# Shaping a nanobody against profilin-1

The nanobody covers a face of Caenorhabditis elegans profilin-1 built from strands and their neighboring loops and helices. Nonpolar side chains lie among lysines and arginines there, giving the surface both greasy and positively charged parts.

Target sequence: MSGWNAYIDTMTAAAPSIKRCAIVGAADGSVWARTEADNVFKASEEELKTFVALFNDVTQVPAKGADIEGVHYVVPRTEESLIFGKKENTGFFAVKTKSAVLIAVYEGPNEVAAQVRKAVESMQTYLNNAGY

Starting nanobody: EVQLVESGGGLVQAGGSLRLFCAASGFTFSDYSMAWLRQAPGKRREWVAQIAFAGDMEYADSVKDRFTISRDNAKNTVSLQMNSLKPEDTAIYFCAAFDSFESGDTYDQDHWGQGTQVTVSS

A model of the two together, with the target as the first chain:
Amino acid sequence: MSGWNAYIDTMTAAAPSIKRCAIVGAADGSVWARTEADNVFKASEEELKTFVALFNDVTQVPAKGADIEGVHYVVPRTEESLIFGKKENTGFFAVKTKSAVLIAVYEGPNEVAAQVRKAVESMQTYLNNAGY
Amino acid sequence: EVQLVESGGGLVQAGGSLRLFCAASGFTFSDYSMAWLRQAPGKRREWVAQIAFAGDMEYADSVKDRFTISRDNAKNTVSLQMNSLKPEDTAIYFCAAFDSFESGDTYDQDHWGQGTQVTVSS
């Protein structure tokens, strides 16, 4: 297993409640890797471009929410390099590295959310340390 | 201790309106996002509406354009204006608080109030 797909596999293995995820370029939202097949991460190029731009000022995001895969999420929490979105019993965590944004969409209660956050933040740290 | 107390429920004819209120205490209300959920007899809990601490809102498709969620951070309250009520809106309505993930989820059953009954007759 090589390239960016190995990192997708690592995140989904670390937090099985992740239903879909992607690694996209921080500058333009271009897809470097994503879950495929039955769990395709389906976000348009325009949506991803808008989404990654949220990291330019995360403090504005809770007032607007965030859209990914055509779904609007209320954003109850942001940090400098992290956006958390919630809708019903689903949510997402997105984290920014030097070059990329990691996005993980999950289902389940908030104990699950904590596991998802740990998985994406561990990968964030790894990629940052690798220069990405 | 987190406490959420719902009120404003009652019996109303189909097509009528009610306004629900949720009074919150025991946490920094302005830091939390809030939600309304409902549970009809014999059914699972259903999400109805939510409002971020900064004001962004989202609604279930079944109530969109009929219900309006709002918050008053000065009074530590969230409310739900329910218009054009239908018999299928009959349920116990609960409010919930969620900050998400660092200190646990207040979206859980243990951080809800007792609820307020809404009954819509045909």

Numbering runs sequentially along each chain, without an antibody scheme. At the start, the binder's CDR2 loop meets target P62, H72, V74 and K87, while its CDR3 loop meets target P76, R77 and F84. Every structure here is computed, and every outcome is inferred from those models rather than measured.

1. Do E58N in CDR2 and F101Y in CDR3 reduce binding to the target? No, predicted binding holds. N58 gives up the salt bridge to target K87 but hydrogen-bonds to the backbone of target H72. Y101 loses the phenylalanine's packing against target R77, F84, F93 and R117, and instead bonds to R77 through its backbone. Gains may offset losses, and the start remains the current lead.

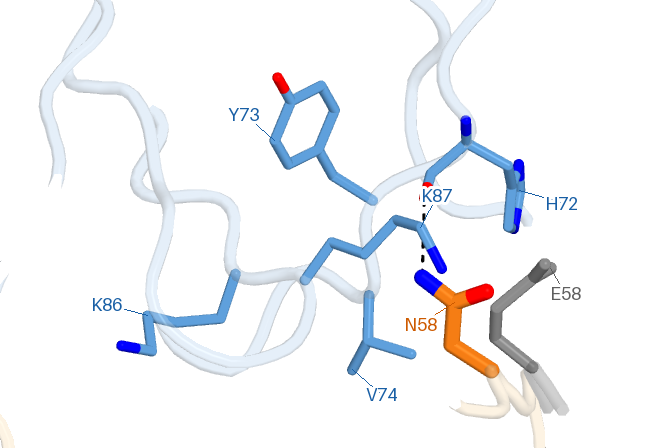
E58N beside target H72, K86 and K87, with the old side chain gray, the new one orange and target residues blue. Only one of the repeated predictions is pictured each time, with dashes for its possible hydrogen bonds; the text goes by what most predictions agree on, which may be fewer bonds.

2. Is Q50K in CDR2 enhancing, neutral or detrimental for affinity? Strongly detrimental, by prediction. Binder Q50 rests against target V74 and hydrogen-bonds to the backbone of target K86, whereas the lysine variant finds no reliable placement. Positive charge probably sits badly so near target K86 and K87.

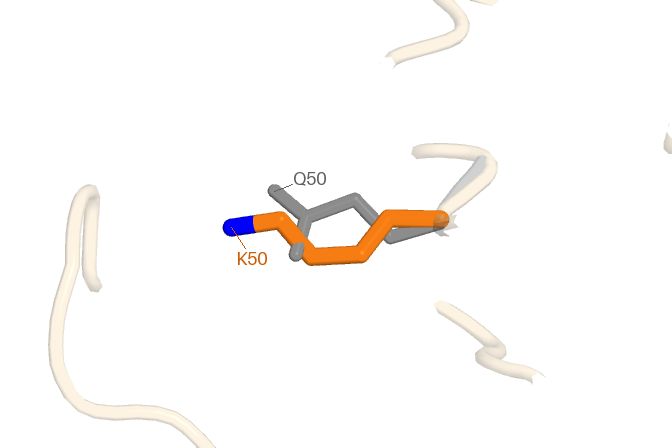
Q50K, with the earlier binder overlaid on the new pose.

3. Do E58D in CDR2 and Q109Y in CDR3 hurt binding? No, they are predicted to help greatly. The shorter D58 keeps the salt bridge to target K87, and Y109 leans on target K86, where glutamine had no lasting contact. The binder also shifts, forming hydrogen bonds from its D99 and S100 to target R77 and P76, respectively. Neither change can claim the credit alone, and both enter the current lead.

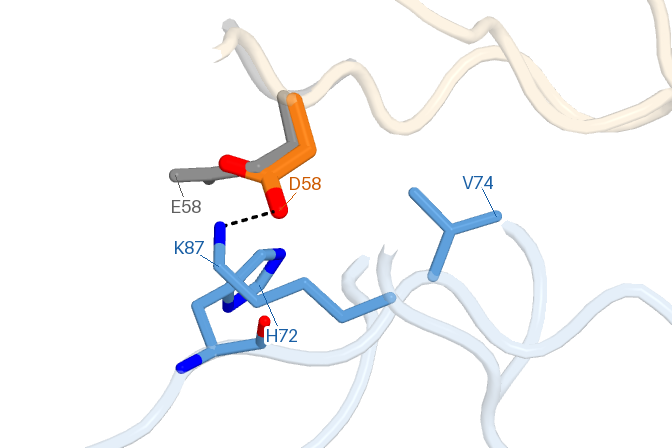
E58D beside target H72, V74 and K87.

4. Do D58E and the CDR3 change D105T leave affinity intact? No, predicted affinity drops sharply. In the current lead, D58 pairs with target K87 and the backbone of D105 bonds to target N110. The variant has no dependable pose, so its contacts cannot tell us which change is responsible.

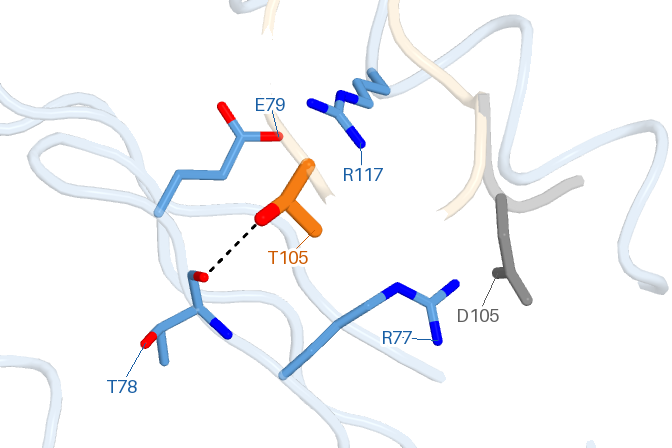
D105T near target R77, E79 and R117, with the earlier binder overlaid on the new pose.

5. Do D58E and the CDR3 change D99M reduce binding? Yes, modelled binding falls steeply. The changes affect the salt-bridge partner of target K87 and a residue whose backbone bonds to target R77, and no convincing complex emerges. The longer glutamate may fit the shifted pose poorly, but methionine could also be the cause.

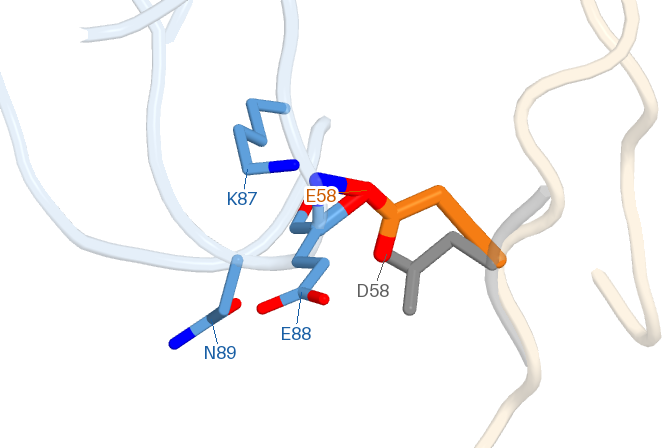
D58E near target K87, E88 and N89, with the earlier binder overlaid on the new pose.

6. How would you classify D105T alone: enhancing, neutral or detrimental? Detrimental, with a large predicted loss. The backbone bond to target N110 disappears, and T105 only grazes target R77. Binder F98 and D99 also lose their hold on R77 and turn to target K86. Aspartate may therefore support a CDR3 shape that branched threonine disturbs, which could be enough to explain variant 4.

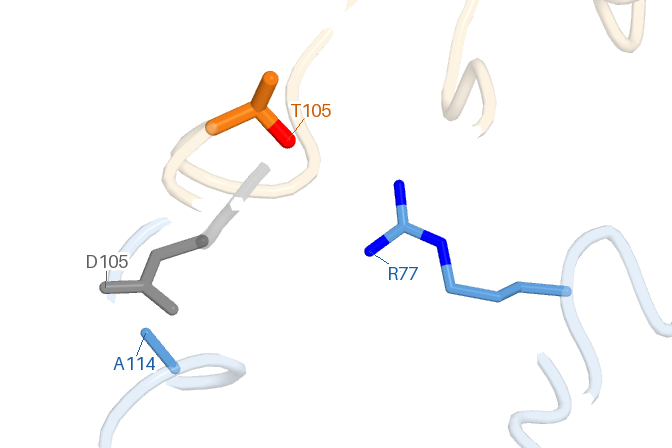
D105T beside target R77 and A114.

7. Does Q50R hurt binding? Yes, it is predicted to hurt badly. Glutamine's contacts with target V74 and K86 give way to a binder that cannot be placed with confidence. Arginine echoes lysine, strengthening the inference that this spot rejects positive charge.

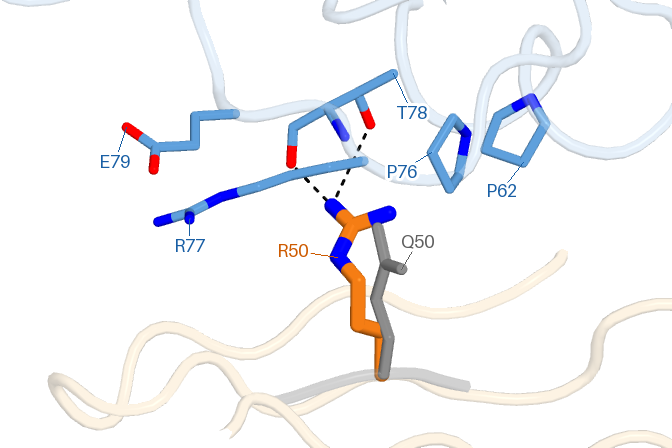
Q50R near target P62, P76 and R77, with the earlier binder overlaid on the new pose.

8. Does Q50V leave affinity intact? Yes, computed affinity is about the same. Valine still touches target V74 but cannot make glutamine's hydrogen bond to the backbone of target K86. That bond seems dispensable when a nonpolar side chain takes its place. The current lead keeps Q50.

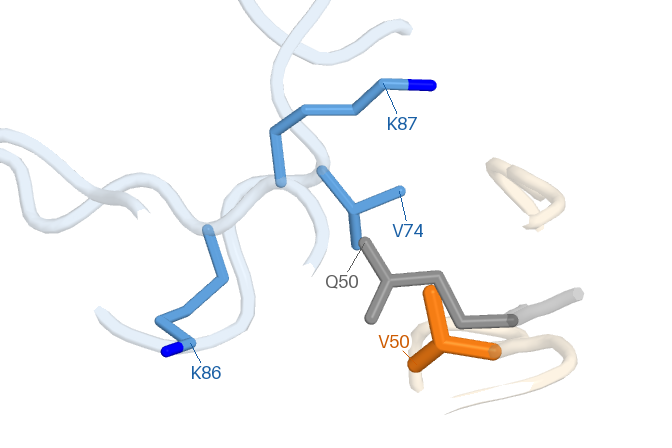
Q50V beside target V74, K86 and K87.

9. Does Q50M reduce binding? No, it greatly increases predicted binding. Methionine also forgoes the bond to target K86, but reaches both V74 and P76 on the target. Nearby, binder D56 gains backbone-to-backbone bonds with target P62 and A63. A long, flexible, uncharged side chain plausibly fills this greasy patch better than valine does. M50 joins the current lead.

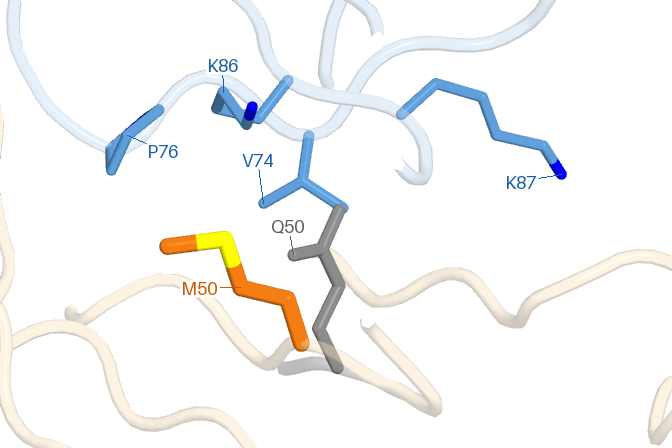
Q50M beside target V74, P76 and K86.

10. Is D56V in CDR2 enhancing, neutral or detrimental? Heavily detrimental to expected affinity. Binder D56 lies against target A63, K64, G65 and H72, hydrogen-bonding to H72 as well as to the backbones of target P62 and A63. Valine keeps only the packing with A63 and K64. This polar edge appears to suit a small acid that can accept hydrogen bonds.

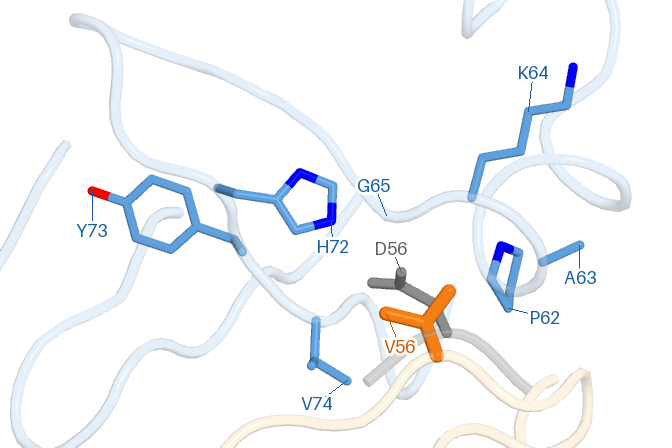
D56V beside target P62, A63, K64 and H72.

11. Do M57H in CDR2 and D99Y in CDR3 hurt binding? No, predicted binding is essentially unchanged. Binder residue 57 only brushes target H72 and V74 in either form. Y99 preserves the bond to target R77, which uses the binder's backbone and so may tolerate a different side chain. Neither change is carried forward.

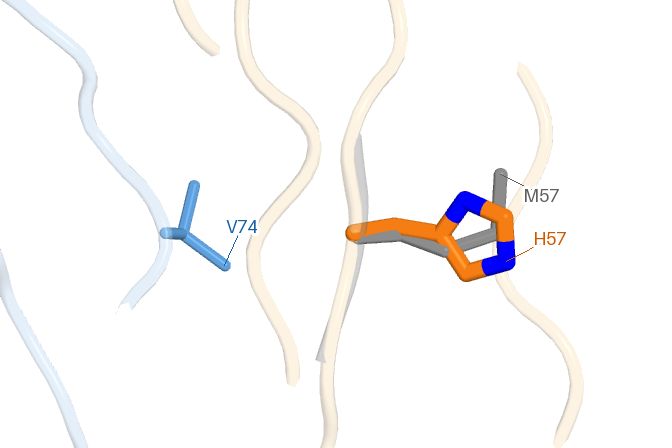
M57H beside target V74.

12. Do A52N and D56W, both in CDR2, leave affinity intact? No, modelled affinity drops a long way. Binder A52 has only glancing contact with target P62, V74 and V75, while D56 is closely engaged, and the variant yields no trustworthy pose. Bulky tryptophan probably disrupts the aspartate's contacts, although asparagine may contribute.

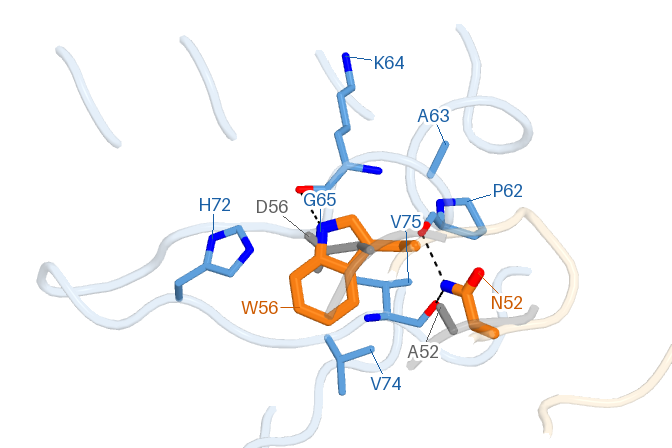
A52N and D56W near target P62, K64 and H72, with the earlier binder overlaid on the new pose.

13. Do A52S and M57F, both in CDR2, reduce binding? No, they slightly increase it in the prediction. The small hydroxyl of S52 adds a hydrogen bond to the backbone of target P62, while F57, like methionine, hardly reaches target H72 and V74. Binder D56 loses its backbone bonds to target P62 and A63, perhaps limiting the gain. The pair enters the current lead, with the share of each unknown.

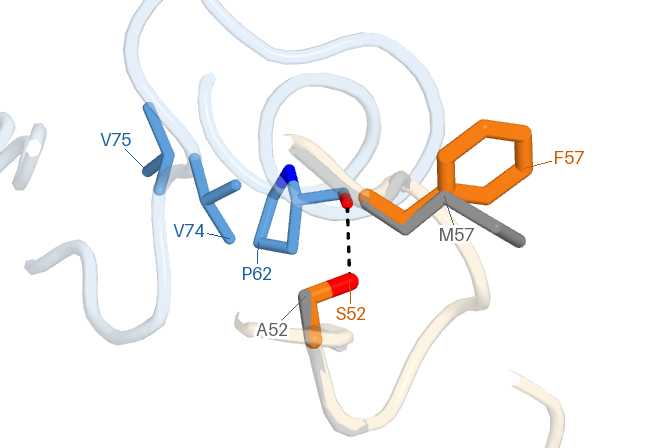
A52S and M57F beside target P62, V74 and V75.

14. Is S100Y in CDR3 enhancing, neutral or detrimental? Mildly detrimental, as computed. Serine's hydrogen bond to the backbone of target P76 is traded for packing and hydrogen bonds with target R77 and T78. Meanwhile, binder T106 and Y107 lose their backbone bonds to target R77 and N110, respectively. Making room for the ring may unsettle the rest of the loop, and S100 stays.

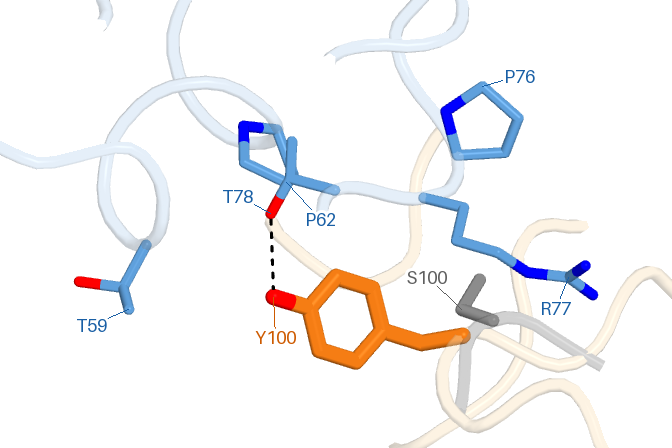
S100Y beside target P76, R77 and T78.

The best design overall is variant 13, which carries Q50M, A52S, M57F, E58D and Q109Y. It is predicted to bind far better than the start, and its interface is modelled with confidence.

Final nanobody: EVQLVESGGGLVQAGGSLRLFCAASGFTFSDYSMAWLRQAPGKRREWVAMISFAGDFDYADSVKDRFTISRDNAKNTVSLQMNSLKPEDTAIYFCAAFDSFESGDTYDYDHWGQGTQVTVSS

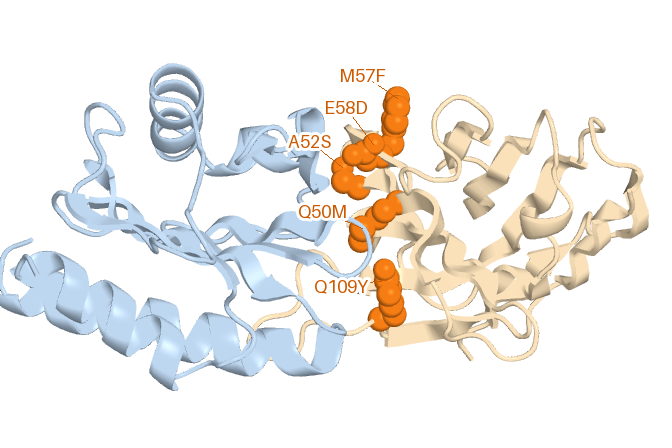
The whole final complex, with the target pale blue, the binder pale orange and side chains that differ from the start as orange spheres.

What does this target want from a binder? In CDR2, the predictions favor a long nonpolar side chain at 50 against target V74 and P76, aspartate at 56 beside target H72, and a small residue at 52 near target P62. Aspartate at 58 pairs with target K87, though its benefit is seen only together with binder Y109. Position 57 makes little contact and appears permissive.

In CDR3, the aromatic binder residues F98 and Y107 cover target R77 and F84, while binder E102 pairs with R77. Hydrogen bonds involving backbone atoms hold much of the rest, and the predictions favor keeping S100 and D105, possibly for the loop's shape. They argue against positive charge at binder position 50, valine and probably bulky rings at 56, threonine at 105 and, more mildly, tyrosine at 100.